# Changing a nanobody against a PqqD family protein

The target is a PqqD family protein from Microcoleaceae.

Target sequence: MPKFYIPKYVTTTILEDVIILMDLRKNTYYALKDSAVEFWQALEKYDSFDLAINEVSKSYNASKDVIKKDMENFVFSLLKAGLLDRRPTGI

Starting nanobody, numbered sequentially along the chain: QVQLQESGGGLVQAGGSLRLSCAASGNLGNIDRTGWYRQAPGKEREFVAGIYSGGSTRYADSVKGRFTISRDNAKNTVYLQMNSLKPEDTAVYYCAVLKRIPGSIHLFNIYWGQGTQVTVSS

Predicted structure:
Amino acid sequence: MPKFYIPKYVTTTILEDVIILMDLRKNTYYALKDSAVEFWQALEKYDSFDLAINEVSKSYNASKDVIKKDMENFVFSLLKAGLLDRRPTGI
Amino acid sequence: QVQLQESGGGLVQAGGSLRLSCAASGNLGNIDRTGWYRQAPGKEREFVAGIYSGGSTRYADSVKGRFTISRDNAKNTVYLQMNSLKPEDTAVYYCAVLKRIPGSIHLFNIYWGQGTQVTVSS
Repeated sequence: MPKFYIPKYVTTTILEDVIILMDLRKNTYYALKDSAVEFWQALEKYDSFDLAINEVSKSYNASKDVIKKDMENFVFSLLKAGLLDRRPTGI
Repeated sequence: QVQLQESGGGLVQAGGSLRLSCAASGNLGNIDRTGWYRQAPGKEREFVAGIYSGGSTRYADSVKGRFTISRDNAKNTVYLQMNSLKPEDTAVYYCAVLKRIPGSIHLFNIYWGQGTQVTVSS
């Protein structure tokens, strides 16, 4: 399972029902809502995709497989936007 | 791109009223919500009120019953009516739009206005 990292240039701010992410390189703001908020917070806490999926699954009545597929697509969007990085340490 | 222009801020005595406006222009498709946020000196920006694409509204507990958010779709403008203002309402008020990113799941762009100062004197 590849590990994902929140880059140092991404900051997180919680505004009641959304998380605001700022990419400090681009001065670009993003928002996350609903299950994405819970997933992001779990990823910050556990630093594990599988543990984050388990945490989100506790809060929603959808099957774990449905949640996993949905969050995989979300991770793809985050990687494409540069809000996550999957590189291991070192070059 | 979405451009937001706030107006209507100013100095008002406690108990008074102000009406803020947020005029939106640019590419206005796929908007999930328009909202008002505020930031007082030395504090983090906080949610005040929001209006969703379907017309439902939401308010922070601290402003419920005093503030009303509304929308005029013909003018692409969202309003915040602020009544019974208190000194603790003093802040810079920002309009923000959450716009869905095409092809992305759960990820939105957020666009901010420049802010308008509201000062409530005792």

All structures here are computer models, so every effect on binding is a prediction and not a measurement.

## L98F

With L98F in CDR3, the nanobody is expected to be a stronger binder than the starting design. Leucine rests against A31 on a target strand. Phenylalanine keeps that contact and reaches target V18, while binder I110 also comes to touch A31. The larger ring probably covers this nonpolar patch more fully. F98 is carried forward.

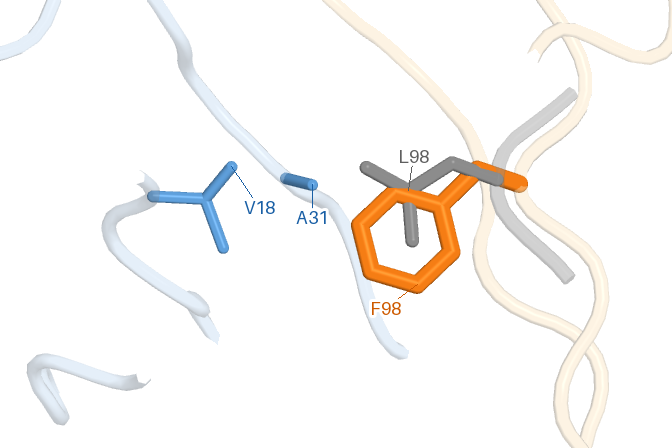
L98F beside target V18 and A31, with the old side chain gray, the new one orange and target residues blue. Only one of the repeated predictions is pictured each time, with dashes for its possible hydrogen bonds; the description keeps to bonds found in a majority of the models.

## R33Y and Y52W

Combining R33Y in CDR1 with Y52W in CDR2 gives what is expected to be a weaker binder than the best design so far. Binder R33 forms a salt bridge with target D17, despite lying near the positive target K33; tyrosine only grazes target L15. W52 meets target V18, where Y52 brushes E16 and D17, and binder H106 loses contact with target M71. The missing salt bridge is a plausible cause, though neither change is tested alone.

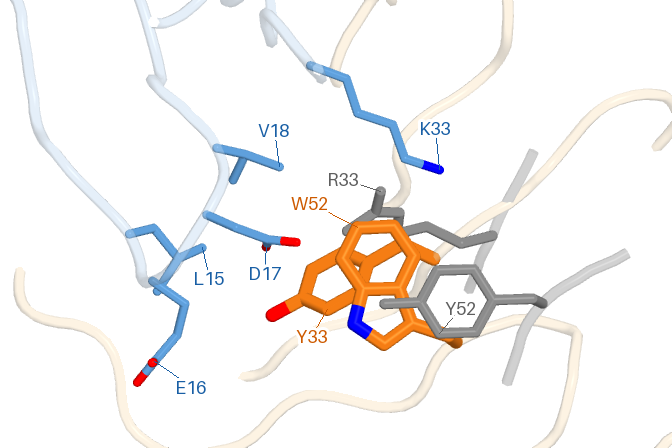
R33Y and Y52W with target L15, E16, D17, V18 and K33.

## R58N and H106K

The mutant carrying R58N in CDR2 and H106K in CDR3 is expected to be a weaker binder. Arginine forms salt bridges with the target's acidic loop residues E16 and D17, whereas asparagine makes no lasting contact. Lysine preserves histidine's packing against the target's helical A36, M71 and F74, but loses the packing and hydrogen bond with D70. Either set of losses could be responsible.

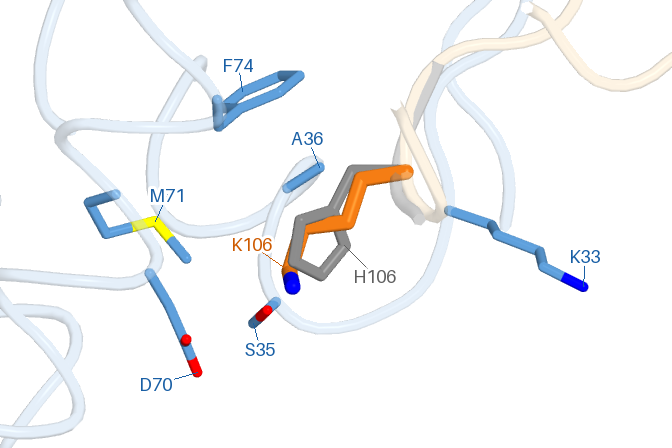
H106K among target K33, S35, A36, D70, M71 and F74.

## R58Q

On its own, R58Q is expected to make the nanobody a weaker binder. Glutamine is polar but uncharged and shorter than arginine, and the salt bridges to target E16 and D17 disappear with nothing in their place. This single change suggests that the acidic loop needs a long, positive partner.

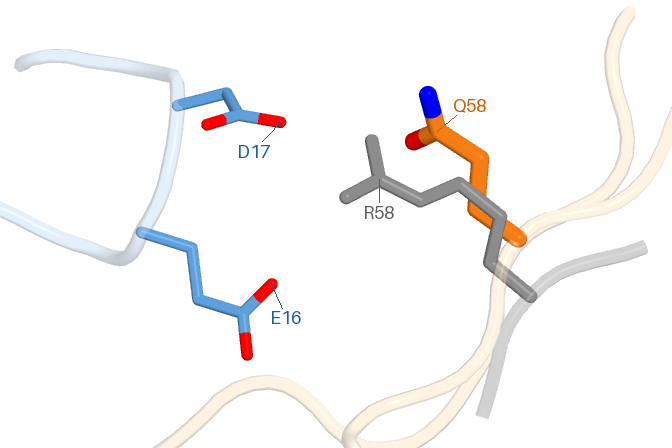
R58Q near target E16 and D17.

## D32P

A weaker binder is expected from D32P in CDR1. The aspartate forms a salt bridge with target K33, while proline has no stable contact with the target. Losing the charge pair is the simplest explanation, although proline's constraint on the loop backbone may contribute.

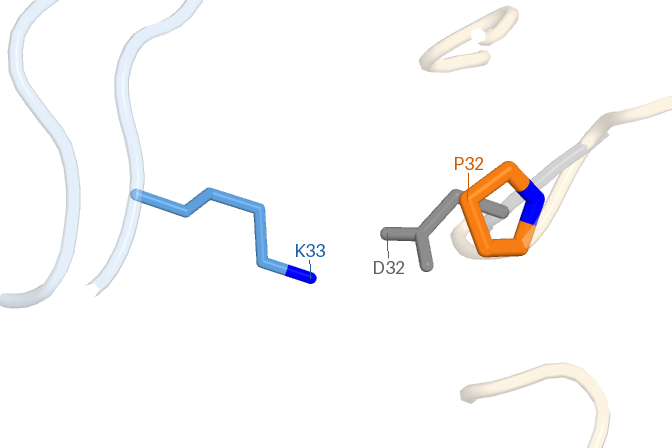
D32P near target K33.

## G103H

G103H in CDR3 is expected to leave binding about the same. Glycine and histidine both merely skim S77 on a target helix. The added ring apparently finds nothing to grip and nothing to collide with, and G103 stays.

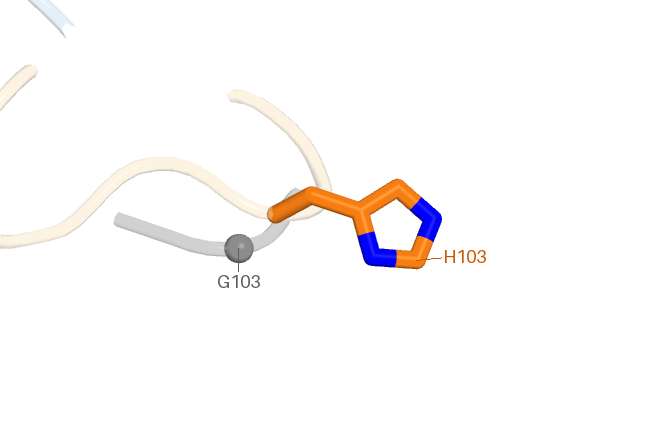
G103H, with no target residue close enough to be drawn.

## H106Y and I110W

Together, the CDR3 changes H106Y and I110W are expected to produce a weaker binder. Like histidine, Y106 lies against target A36, D70, M71 and F74 and hydrogen bonds to D70. Like isoleucine, W110 covers target I20, Y29, Y30 and A31 and keeps a backbone hydrogen bond with Y29. The contacts do not explain the result, though one or both larger rings may fit less comfortably.

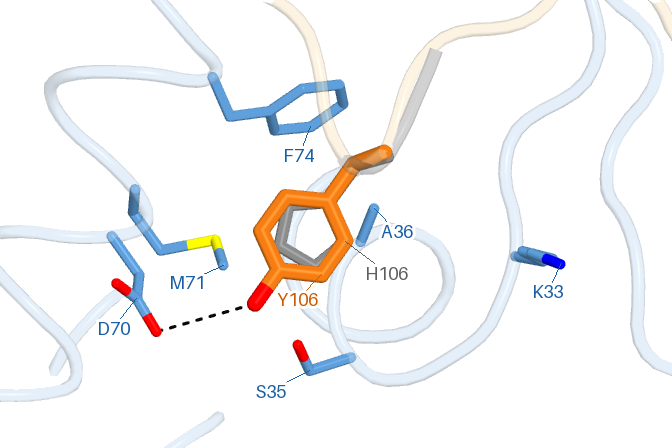
H106Y among target K33, S35, A36, D70, M71 and F74.

## Y52F and F98Y

With Y52F and F98Y, the mutant is expected to be about as strong a binder as the best design so far. Removing the hydroxyl at binder position 52 ends a faint contact with target E16 and D17. Adding one at 98 preserves packing against target V18 and A31. Binder R100 also ends up near the like-charged target K33. Both changes may be tolerated, or their effects may cancel; neither is kept.

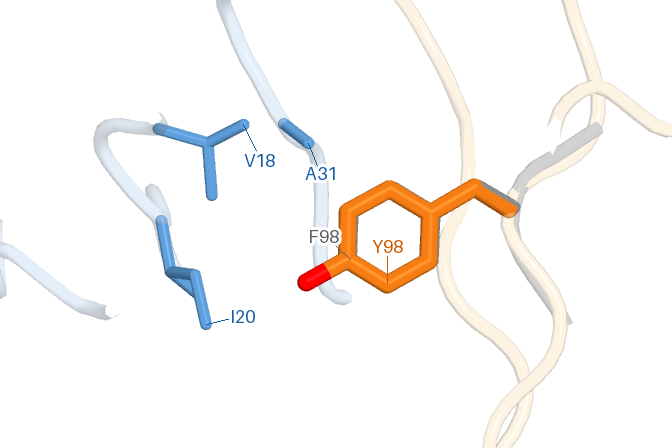
F98Y beside target V18, I20 and A31.

## F108L

F108L in CDR3 is expected to give a much stronger binder. Both side chains sit against target A31 and K33, and both residues make a backbone hydrogen bond with A31. The differences appear elsewhere: binder H106 gains a backbone hydrogen bond with target K33, Y52 gains a hydrogen bond to target E16, and F98 loses touch with target V18. The smaller leucine may let CDR3 settle more closely along the target strand. This becomes the best design so far.

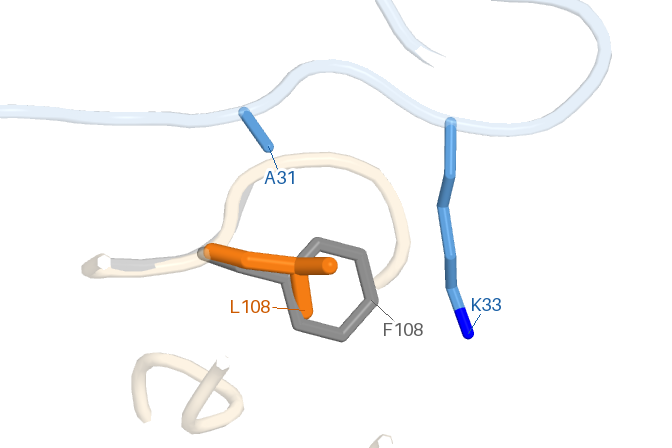
F108L beside target A31 and K33.

## I105S and I110L

The CDR3 pair I105S and I110L is expected to yield a stronger binder. Where I105 only brushes target K33 and D70, serine hydrogen bonds to D70. L110 retains the packing against target I20, Y29 and Y30 and the backbone bond with Y29, but no longer reaches A31. Binder Y52 loses its bond to target E16, and N109 its contact with target Y30. A small polar residue may suit the acidic D70, or leucine may fit the strand better; this mutant cannot separate the two. Both changes are carried forward.

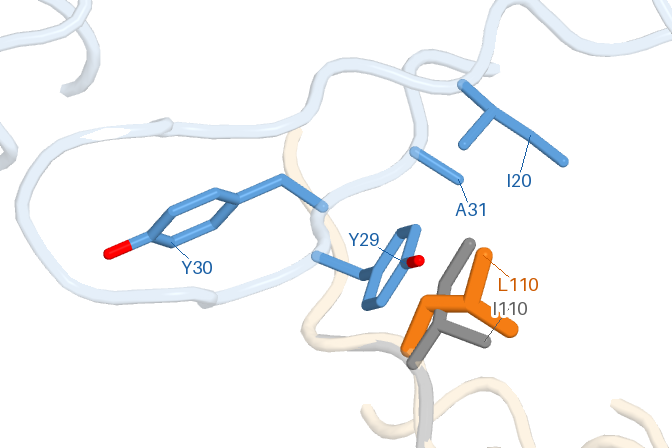
I110L with target I20, Y29, Y30 and A31.

## R58M

R58M is expected to make a weaker binder than the best design so far. Arginine both lies against target E16 and D17 and forms salt bridges with them. Methionine is long but neutral and only grazes E16, and a new contact between binder W112 and target I20 does not compensate. Together with R58Q, this points to charge as a key contribution of position 58.

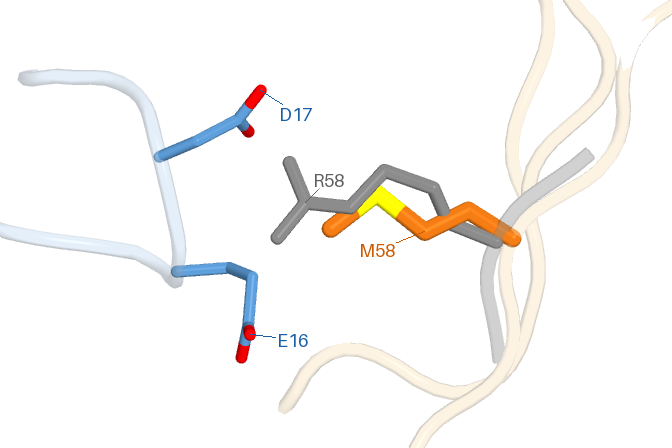
R58M near target E16 and D17.

## F98Y and L110F

When F98Y is paired with L110F, the expected result is a weaker binder. Y98 adds target V18 to the existing contact with A31. F110 keeps leucine's contacts with target I20, Y29 and Y30, including the backbone bond, so no lost contact accounts for the outcome. F98Y appeared earlier in a neutral pair, and both mutants with an aromatic residue at 110 fare worse. That casts suspicion on a ring at 110 without proving it responsible.

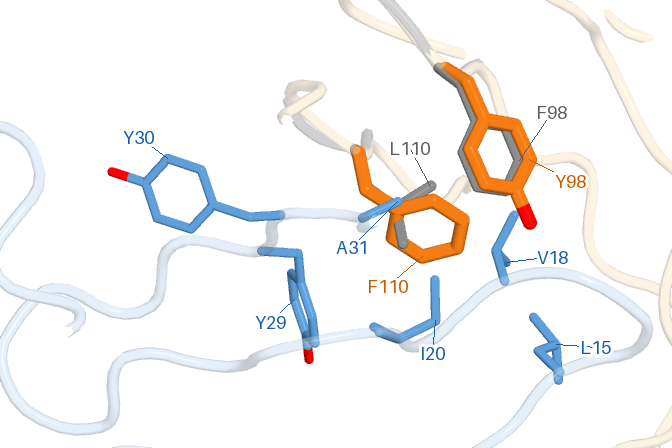
F98Y and L110F with target L15, V18, I20, Y29, Y30 and A31.

## L107T

A much weaker binder is expected from L107T in CDR3. Leucine nestles among target Y30, S77 and L83, spanning a strand, a helix and a loop. Threonine retains only Y30, and binder S104 loses its hydrogen bond to target S77. The shorter, more polar side chain probably leaves a largely hydrophobic pocket underfilled and loosens the neighboring loop.

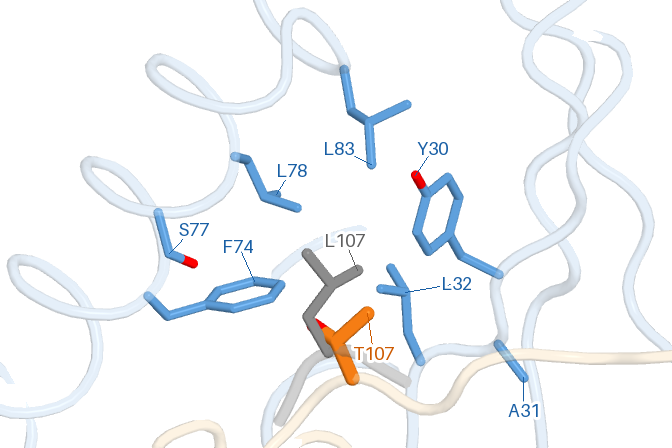
L107T among target Y30, A31, L32, F74, S77, L78 and L83.

## I101V

The I101V mutant, changed in CDR3, is expected to be neither a stronger nor a weaker binder. Isoleucine leans on target Y30, and valine, one carbon smaller, no longer holds that contact. It seems to contribute little, a reminder that a visible contact need not be an important one. I101 is retained.

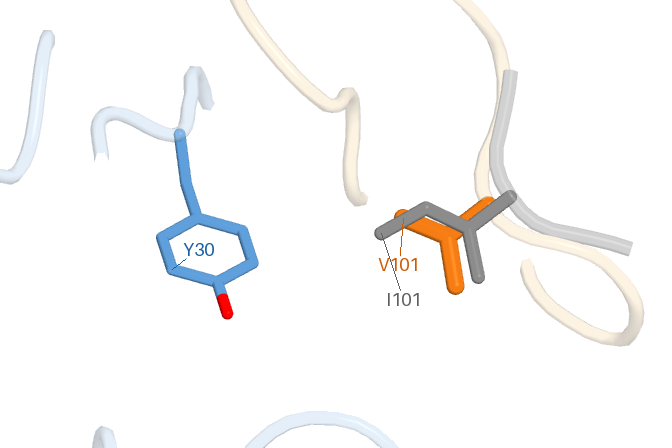
I101V near target Y30.

## R33P and G103A

Introducing R33P and G103A together is expected to give a much weaker binder. Proline removes the salt bridge to target D17, while alanine, like glycine, only skims target S77. Binder D32 also loses its salt bridge with target K33, H106 its backbone bond with K33, and R58 its packing against target E16. Binder S105 gains contacts with target N73 and S77, evidently too little to compensate. Since position 103 tolerates histidine, R33P is the likelier cause, perhaps through both lost charge and a distorted CDR1.

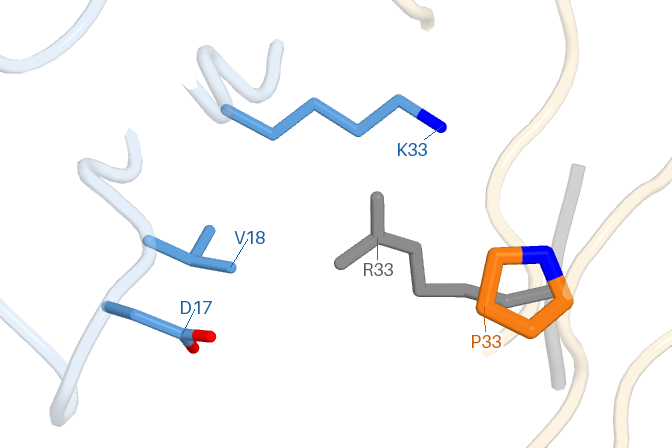
R33P near target D17, V18 and K33.

## S105G

With S105G, expected binding is essentially unchanged. The serine's hydrogen bond to target D70 disappears, and glycine only brushes target K33. That bond therefore seems dispensable, so the earlier gain from I105S and I110L may owe more to removing I105 or introducing L110. S105 stays.

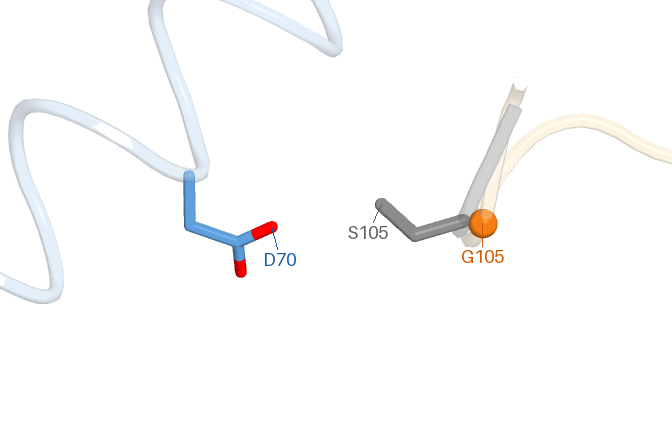
S105G near target D70.

## F98T

F98T is expected to make the nanobody a much weaker binder. Phenylalanine rests against target A31, which threonine hardly reaches, and binder R58 loses its packing against target E16. A small polar residue probably leaves a gap over this nonpolar patch, consistent with the earlier gain on going from leucine to phenylalanine.

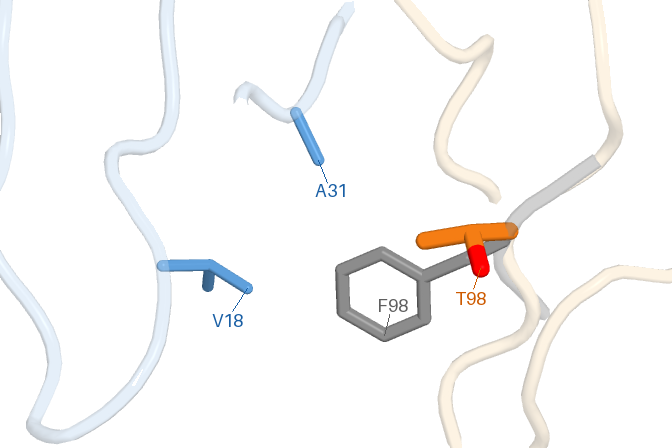
F98T beside target V18 and A31.

## The best design

The best design overall carries L98F, I105S, F108L and I110L. It is expected to be a much stronger binder than the starting nanobody, and its interface is modeled with confidence.

Its sequence: QVQLQESGGGLVQAGGSLRLSCAASGNLGNIDRTGWYRQAPGKEREFVAGIYSGGSTRYADSVKGRFTISRDNAKNTVYLQMNSLKPEDTAVYYCAVFKRIPGSSHLLNLYWGQGTQVTVSS

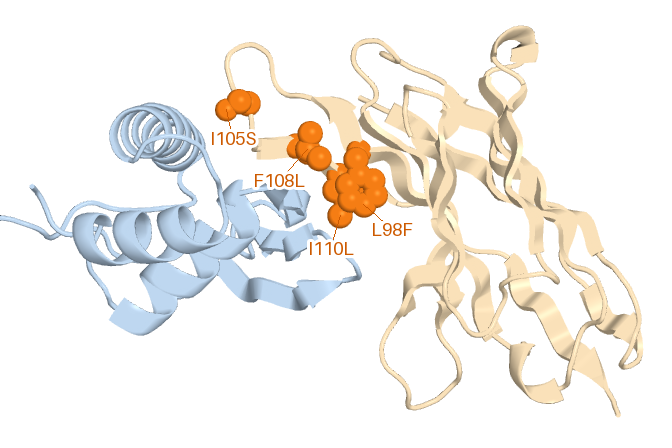
The whole final complex, with the target pale blue, the binder pale orange and side chains that differ from the start as orange spheres.

## What this target wants from a binder

The predictions favor a CDR3 that runs along the target strand from Y29 to K33, held by backbone hydrogen bonds from binder positions 106, 108 and 110. Side-chain fit appears to matter more than sheer size. Position 98 favors a large ring such as phenylalanine over target A31, position 107 favors leucine among target Y30, S77 and L83, and position 108 does much better with leucine than phenylalanine. An aliphatic residue at 110 and histidine at 106, against target A36, D70 and F74, are also favored, although that evidence comes from paired changes.

Around this core, the models favor complementary charges: binder R58 facing target E16 and D17, binder R33 facing D17, and binder D32 facing target K33. Binder positions 101, 103 and 105 look more forgiving. The predictions argue against removing those charges, placing proline at 32 or 33, or putting a small polar residue at 98 or 107, and, less firmly, against an aromatic ring at 110.